Target, a SWIM-type domain-containing protein: MKLEEHKKKRYYKPKRGRKSPNRLTIWEQKFNKKLKRHHGTFAKKTFHRLMKKSSTLRSTLKRRSKEYEVEFNISLEEVRELLYRVYGKKCCYCDCKLLVSNMVCDHILPLSLGGNSTPDNLQMICGRCNTRKGPLTDRNFRKLLKWLDRQNGELRKYVLRKMSSRDF

Starting design, a 72-residue minibinder: MIKIKDLIDILDDWVKYVEKKAKKKGISNTKKFKKLLKYAKDFRKVAKNSDDDDEEAIYYFQKFLDFRYKVF

Predicted starting complex, target first:
């Protein structure tokens, strides 16, 4: 009996406050609505990738907030909520469907302008729109997109291409 | 309706950003960087006095976006 318990292998040790089995189960249930058409291995793998992305994102936000000397105040649960809220929905700036592979975190007021890393100043958008937005505020980027929607296709493609090809 | 003159504050945001970037790179006084800023100034001048989507203003807007690749 005791040898069998000893051989029960490596004991799961979640990281403090992040990957406890209780929290992952709760989030798996929350994501079930959005992952219903996926079953078995794919759904579990997608869920795992979303949880890992949330942890990595929070770490990146903490590091960049220190670098830019802005407030960092967002919990792992709040980051998970950001991803949950947008997963499978359209990017707020374009029609791109937001998935694990293409969603990135954007500071609504940019870090370069002193934007804090708090839930009210963070949104998930697609990587392309994040690059296009660059140092613009949300309001100015929306204004530019609205103006572009009235222009002929050649001008619109030109401007969007020049905004997308590398960091501003 | 958003017109070309309404993009002045967008270009102003971009100018503020590229000025900081040029200062960090030590290129604020180069001929290329001054040319980039001149496209922005010409845009502002023409767009400010336009009631429509003026083609000359659009030209300077495009040149600013394109020429920054030659500066940075």
């Amino acid at each position: 009996m005791k040898l069998e318990e000893h051989k029960k292998k490596r004991y799961y040790k979640p990281k403090r406050g992040r990957k406890s089995p209780n929290r992952l189960t709760i989030w798996e249930q929350k994501f079930n609505k959005k992952l219903k058409r996926h079953h078995g291995t794919f759904a579990k793998k997608t869920f795992h990738r979303l949880m890992k992305k949330s942890s990595t994102l929070r770490s990146t936000l903490k590091r960049r907030s220190k670098e830019y000397e802005v407030e960092f105040n967002i919990s792992l649960e709040e980051v998970r909520e950001l991803l949950y809220r947008v997963y499978g929905k359209k990017c707020c700036y374009c029609d791109c469907k937001l998935l694990v592979s293409n969603m990135v975190c954007d500071h609504i007021l940019p870090l370069s302008l002193g934007g804090n890393s708090t839930p009210d100043n963070l949104q998930m958008i697609c990587g392309r729109c994040n690059t296009r937005k660059g140092p613009l505020t949300d309001r100015n980027f929306r204004k530019l997109l609205k103006w572009l929607d009235r222009q002929n296709g050649e001008l619109r493609k030109y401007v969007l291409r020049k905004m997308s090809s590398r960091d501003f | 309706m958003i017109k070309i003159k309404d993009l002045i504050d967008i270009l102003d945001d971009w100018v503020k950003y590229v000025e900081k970037k040029a200062k960090k790179k030590g290129i604020s006084n180069t001929k290329k960087f001054k040319k980039l800023l001149k496209y922005a100034k010409d845009f502002r001048k023409v767009a400010k006095n336009s009631d429509d989507d003026d083609e000359e203003a659009i030209y300077y807007f495009q040149k600013f976006l394109d020429f920054r690749y030659k500066v940075f």

The site centers on a hydrophobic surface formed by the target's Leu136, Leu144, Trp147, Leu155, Val159 and Phe168, bordered by its positively charged Lys143, Arg150 and Lys162. The binder meets it with helices 1 and 3, its N-terminus and a loop.

All structures and effects on binding here are a model's predictions, plausible but unmeasured. Each mutant is made from the template, the best design so far, and compared with it. Residues belong to the binder unless assigned to the target.

## Positions 10 and 66

What does Ile10→Ala/Asp66→Asn do to the starting design?

The pair is predicted to be harmless but no improvement, so the template stays. In helix 1, Ile10 rests against target Leu136, Asn140, Lys143 and Leu144, whereas alanine only grazes the first two. In helix 3, Asn66 replaces a salt bridge to target Lys162 with a hydrogen bond. New hydrogen bonds from Asp9 and Asp13 may offset the losses.

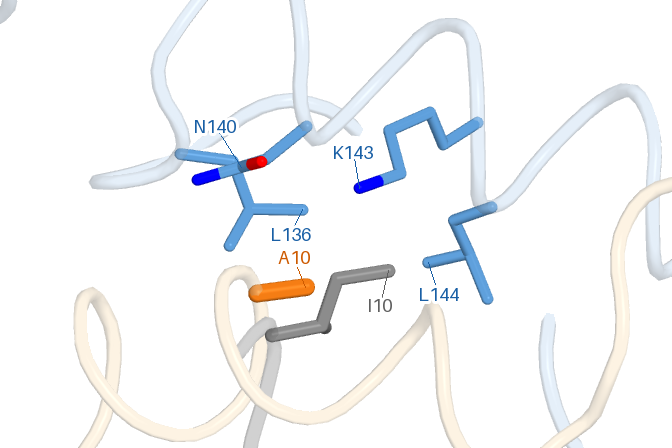
Ile10→Ala, with the old side chain gray, the new one orange, and target Leu136, Asn140, Lys143 and Leu144 blue. The close-ups each come from a single predicted structure, whose polar contacts are dashed; the text counts only contacts that most of the models share.

## Positions 62, 64 and 65

How does helix 3 respond to Gln62→Asn/Phe64→Gln/Leu65→Tyr?

This mutant is predicted to be severely damaging. In the template, Gln62 lies against target Leu155 and Tyr158, Phe64 against target Phe168, and Leu65 against target Val159 and Phe168. The mutant cannot be placed reliably. Adding polar groups to this hydrophobic face is a plausible cause, though no single mutation can be blamed.

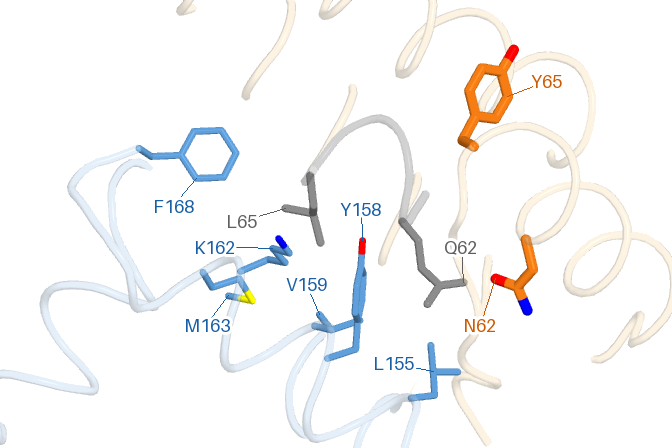
Leu65→Tyr/Gln62→Asn, overlaid on the template's pose, near target Leu155, Tyr158, Val159 and Phe168.

## Positions 1, 7 and 53

What follows from Met1→Ile/Leu7→Phe/Asp53→Glu?

The combination is computed to be highly unfavorable, with no dependable binding pose. Originally Met1 touches target Arg150, and Leu7 meets target Leu144 and Trp147. Loop residue Asp53 hydrogen-bonds to target Trp147 and Gln151 and pairs with target Arg150. Each mutation keeps its residue's hydrophobicity or charge, suggesting that shape matters somewhere in this cluster.

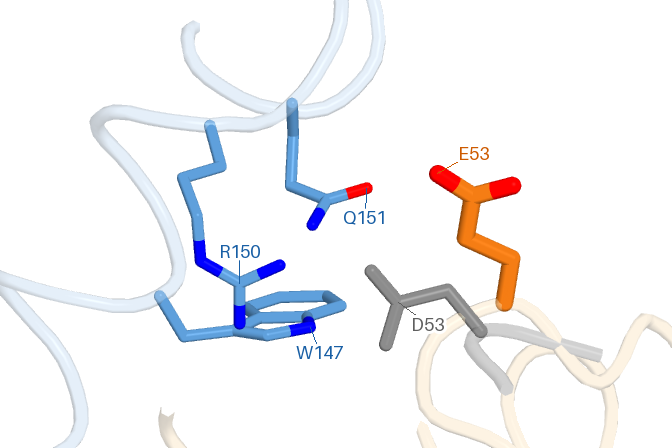
Asp53→Glu beside target Trp147, Arg150 and Gln151.

## Positions 10, 14 and 61

How does Ile10→Ser/Trp14→Ile/Phe61→Lys fare?

It is predicted to be very harmful, and its placement is uncertain. The template's Trp14, in helix 1, spans target Pro135, Leu136, Leu144, Met163 and Phe168, while Ile10 and Phe61 also reach target Leu144. Shrinking two side chains and putting a charge on the third probably breaks up this nonpolar center.

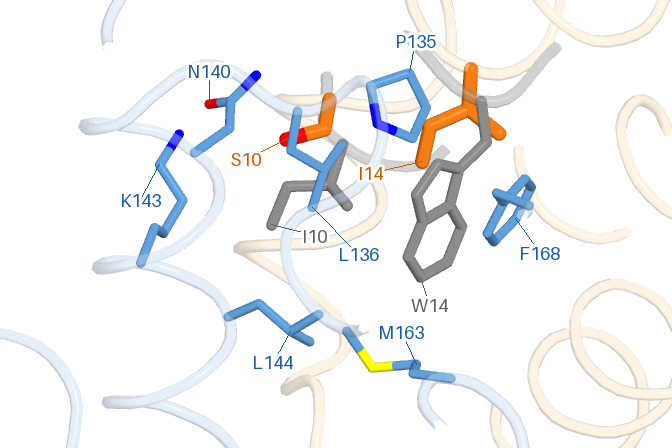
Trp14→Ile/Ile10→Ser, overlaid on the template's pose, near target Pro135, Leu136, Leu144 and Phe168.

## Positions 65, 66 and 68

What is the effect of Leu65→Val/Asp66→Arg/Arg68→Met in helix 3?

Together they are computed to be strongly unfavorable. Val65 keeps target Val159 but no longer reaches target Phe168. Arg66 lies against target Tyr158, giving up the salt bridge to target Lys162, and Met68 loses the hydrogen bond to that lysine's backbone. N-terminal contacts also thin. Since neutral Asn66 is tolerated, the lost bridge alone seems an insufficient cause, though charge repulsion may contribute.

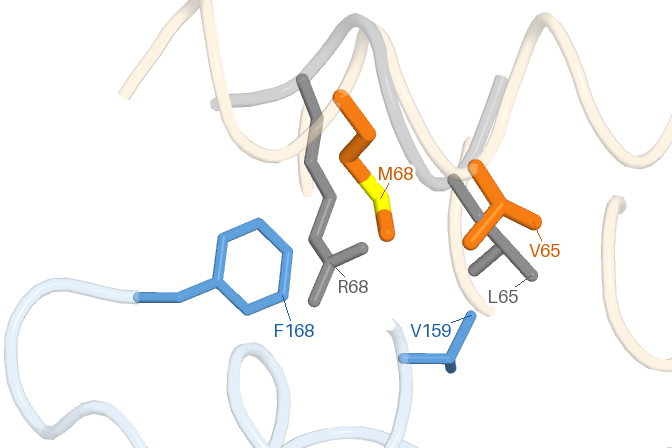
Leu65→Val/Arg68→Met near target Val159 and Phe168, with the template overlaid on the mutant's pose.

## Positions 1, 7 and 21

What happens with Met1→Glu/Leu7→Met/Lys21→Trp?

The set is predicted to be very damaging. Besides altering the residues that meet target Arg150, Leu144 and Trp147, it removes the helix 1 lysine that hydrogen-bonds to the backbone of target Phe168. No trustworthy pose emerges, so the contacts cannot say which change matters.

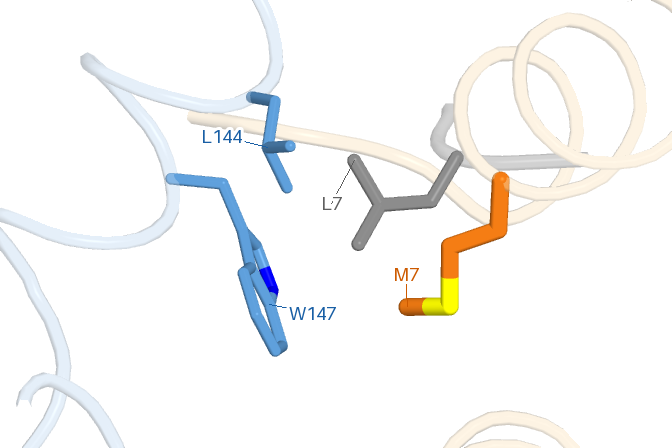
Leu7→Met beside target Leu144 and Trp147.

## Positions 3 and 61

How does Lys3→Arg/Phe61→Val compare with the template?

This pair is predicted to be tolerated, without gain, and is not kept. Near the N-terminus, Arg3 only brushes target Trp147 and Arg150, as lysine does. In helix 3, Val61 loses the phenylalanine's contact with target Leu144, so that contact appears dispensable.

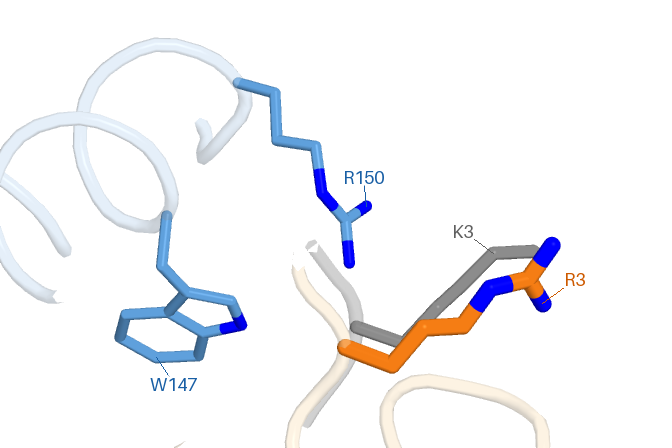
Lys3→Arg beside target Trp147 and Arg150.

## Positions 2 and 14

What comes of Ile2→Lys/Trp14→Phe?

The result is computed to be very unfavorable. Ile2 nestles against target Lys143, Lys146 and Trp147 and makes a backbone hydrogen bond to target Arg150. Lys2 holds none of these, perhaps repelled by the positive surroundings, and neighboring Met1 and Ile4 lose contacts too. Phe14 keeps the tryptophan's partners except target Leu144. Either mutation could contribute.

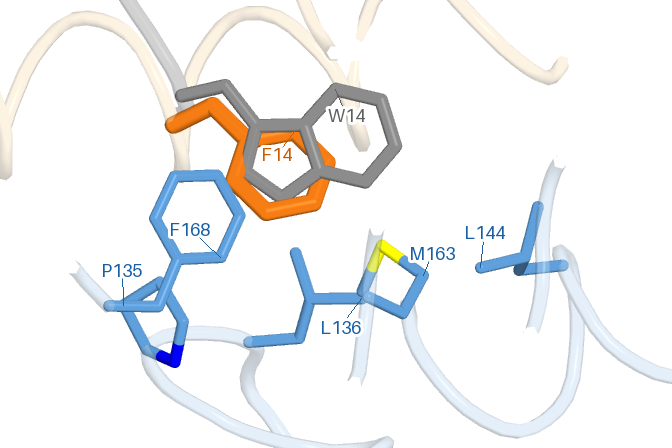
Trp14→Phe among target Pro135, Leu136, Leu144, Met163 and Phe168.

## Positions 6 and 61

Where does Asp6→Tyr/Phe61→Lys lead?

This mutant is predicted to be highly harmful and has no reliable pose. In the template, Asp6 of helix 1 makes a backbone hydrogen bond to target Lys143, and Phe61 touches target Leu144. Because valine is tolerated at 61, burying a charge is a likelier problem than losing the ring, although the bulky Tyr6 may also be responsible.

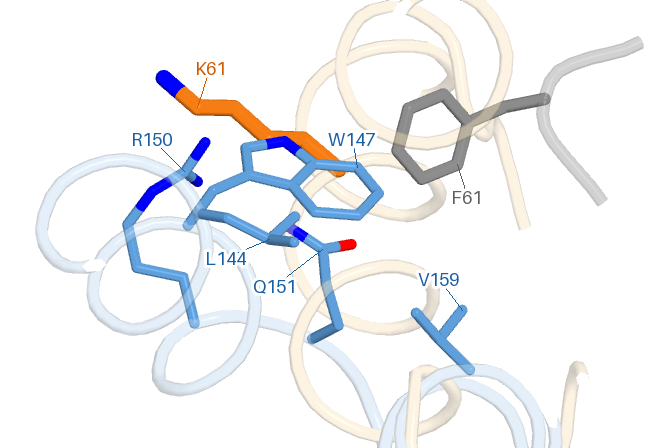
Phe61→Lys, overlaid on the template's pose, near target Leu144, Trp147 and Val159.

## Positions 13, 66 and 72

What does Asp13→Pro/Asp66→Phe/Phe72→Asp change?

Overall it is predicted to be harmless, and the template stands. Pro13, in helix 1, loses a hydrogen bond to target Asn140, Phe66 loses the salt bridge to target Lys162, and terminal Asp72 gives up a faint contact with target Arg166. Trp14 also loses contacts, but Ala22, Ile27 and Phe33 now meet target Phe168, which may compensate.

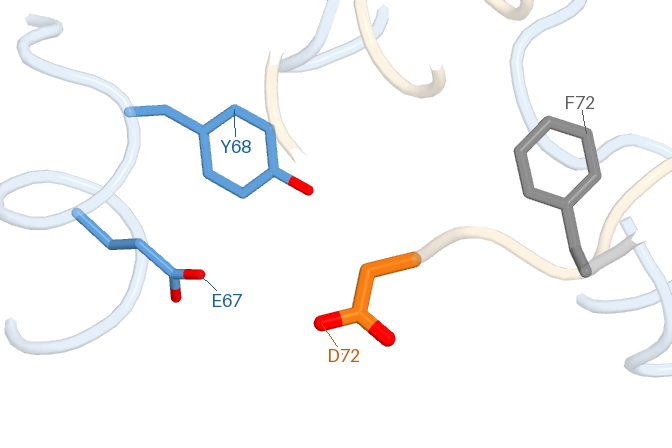
Phe72→Asp with target Glu67 and Tyr68, the template overlaid on the mutant's pose.

## Positions 9, 62 and 64

How does the design take Asp9→Ser/Gln62→Trp/Phe64→Met?

These mutations are predicted to be severely damaging, leaving the pose unresolved. They remove the helix 1 charge that pairs with target Lys143 and the ring that lies on target Phe168. Tryptophan may also be too large for the glutamine's place beside target Leu155 and Tyr158, but the effects cannot be separated.

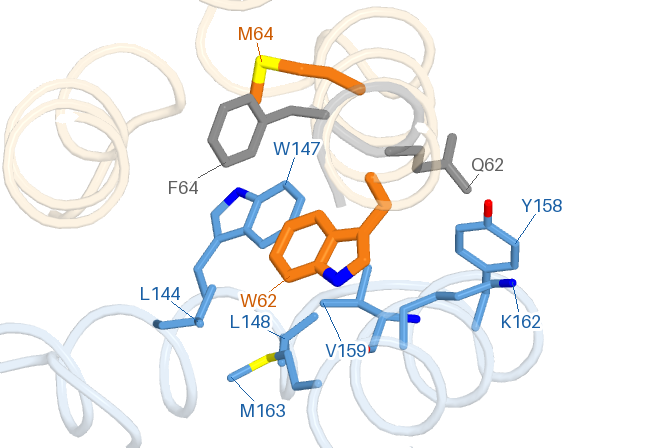
Gln62→Trp/Phe64→Met, overlaid on the template's pose, near target Trp147, Tyr158, Val159 and Met163.

## Positions 2, 17 and 61

What results from Ile2→Val/Tyr17→Met/Phe61→Trp?

The trio is computed to be strongly unfavorable. Val2 and Trp61 keep their predecessors' partners, while Met17, in helix 1, loses target Ser112. Elsewhere, Trp14 parts from target Leu144, and Phe64 and Leu65 from target Phe168. The larger Trp61 might displace its neighbors, but the contacts do not fully explain so large a drop.

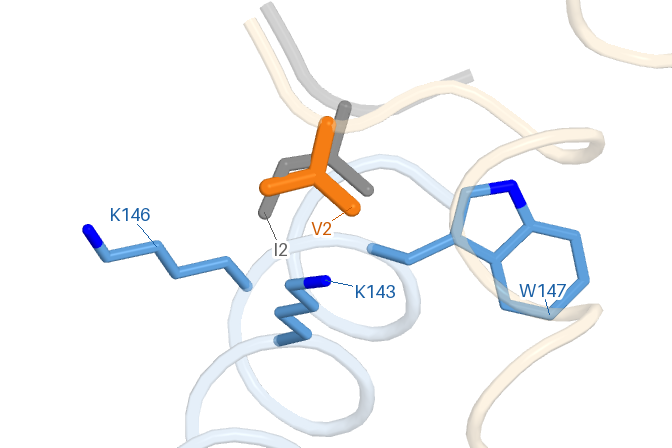
Ile2→Val beside target Lys143, Lys146 and Trp147.

## Positions 3 and 72

What does Lys3→Gln/Phe72→Ile do at the chain's ends?

It is predicted to be harmful, though not drastically. Gln3 still skims target Trp147 and Arg150, and position 72 trades a glancing contact with target Arg166 for one with target Phe168. Those changes explain little. The cost may be indirect, since Asp53 lets go of target Trp147, although Asp52 gains a salt bridge to target Arg150.

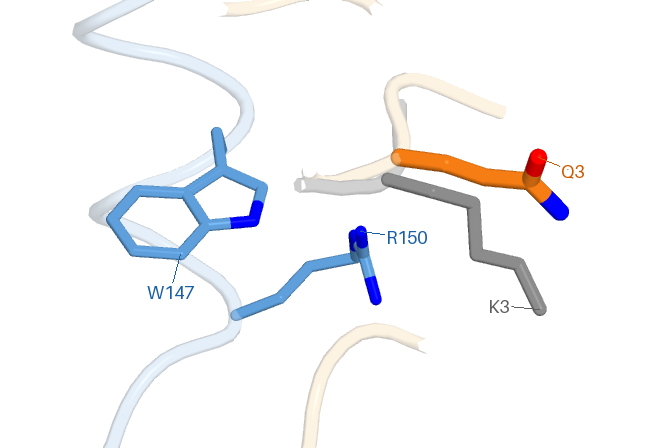
Lys3→Gln beside target Trp147 and Arg150.

## Positions 10 and 62

How does Ile10→Val/Gln62→Leu fare?

The pair is predicted to be advantageous, and this mutant becomes the template. Val10 keeps target Leu136, Asn140 and Leu144 while releasing target Lys143, and Asp13 gains hydrogen bonds to target Thr137. Leu62 meets target Leu155 and Tyr158 just as glutamine does, but a nonpolar side chain plausibly suits them better. Neither mutation can be credited alone.

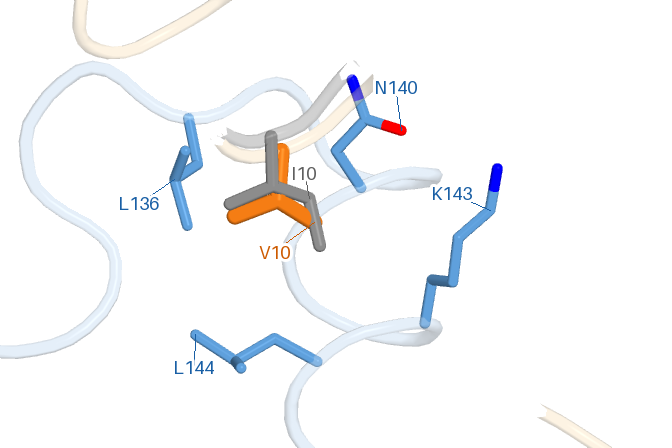
Ile10→Val among target Leu136, Asn140, Lys143 and Leu144.

## Positions 18, 67 and 69

What happens when this template receives Val18→Phe/Phe67→Glu/Tyr69→Glu?

The change is computed to be neutral and is not carried forward. In helix 1, Phe18 touches target Phe168 as valine does. In helix 3, position 67 has no lasting target contact either way, and Glu69 swaps a hydrogen bond to the backbone of target Lys162 for a salt bridge with its side chain, apparently an even trade.

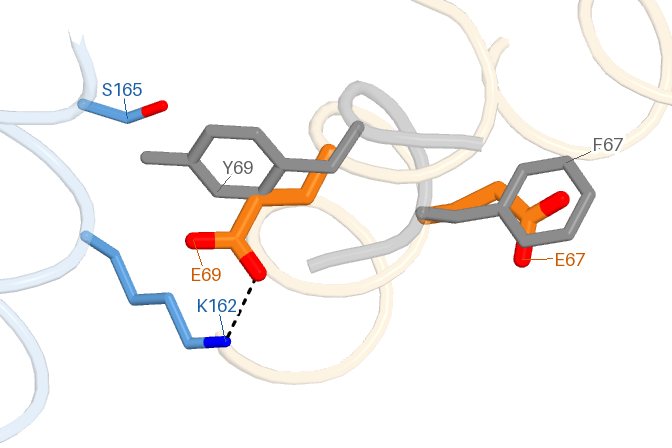
Tyr69→Glu/Phe67→Glu with target Lys162 and Ser165.

## Positions 9, 20 and 50

What is the effect of Asp9→Gly/Lys20→Met/Ser50→Ala?

This set is predicted to be helpful, and all three mutations are kept. In helix 1, Met20 exchanges a hydrogen bond to the backbone of target Ser112 for packing against target Tyr68 and Ser112. Gly9 loses the salt bridge to target Lys143 but retains its backbone hydrogen bond to target Asn140. Loop position 50 makes no steady contact before or after. The methionine's nonpolar contact is a plausible source of the gain, but is not tested alone.

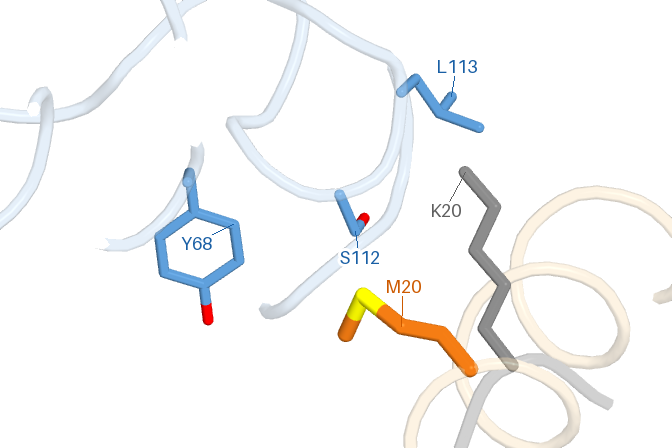
Lys20→Met beside target Tyr68, Ser112 and Leu113.

## What this target wants

The best design overall, whose interface is predicted with confidence, carries Asp9→Gly/Ile10→Val/Lys20→Met/Ser50→Ala/Gln62→Leu: MIKIKDLIGVLDDWVKYVEMKAKKKGISNTKKFKKLLKYAKDFRKVAKNADDDDEEAIYYFLKFLDFRYKVF

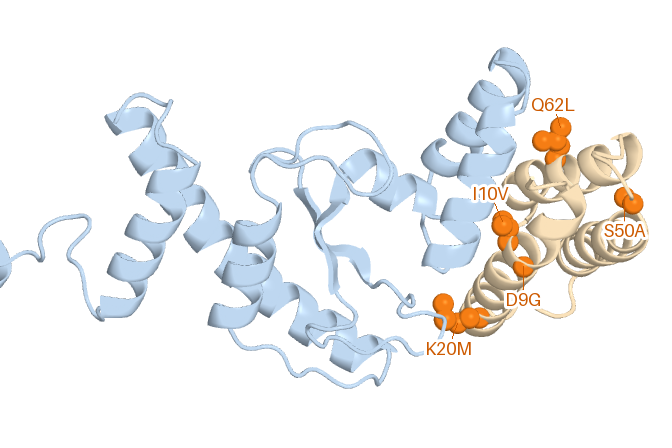
The final complex, with the target pale blue, the binder pale orange and side chains that differ from the start as orange spheres.

The predictions favor a hydrophobic face with closely fitted side chains, although every lesson comes from combined mutations. Ile2 and Leu7 cover target Trp147, while Trp14, Tyr17, Phe64 and Leu65 gather around target Phe168. The preferred design adds modest nonpolar residues: valine at 10 by target Leu136, leucine at 62 by target Leu155 and Tyr158, and methionine at 20 by target Tyr68. At the rim, it keeps Asp53 paired with target Arg150 and Arg68 bonded to the backbone of target Lys162. The salt bridges from positions 9 and 66 appear dispensable, as does the ring at 61.

The predictions argue against positive charge at 2, 61 or 66, shrinking Trp14, replacing Leu7, polar groups at 64 and 65, and tryptophan at 61 or 62.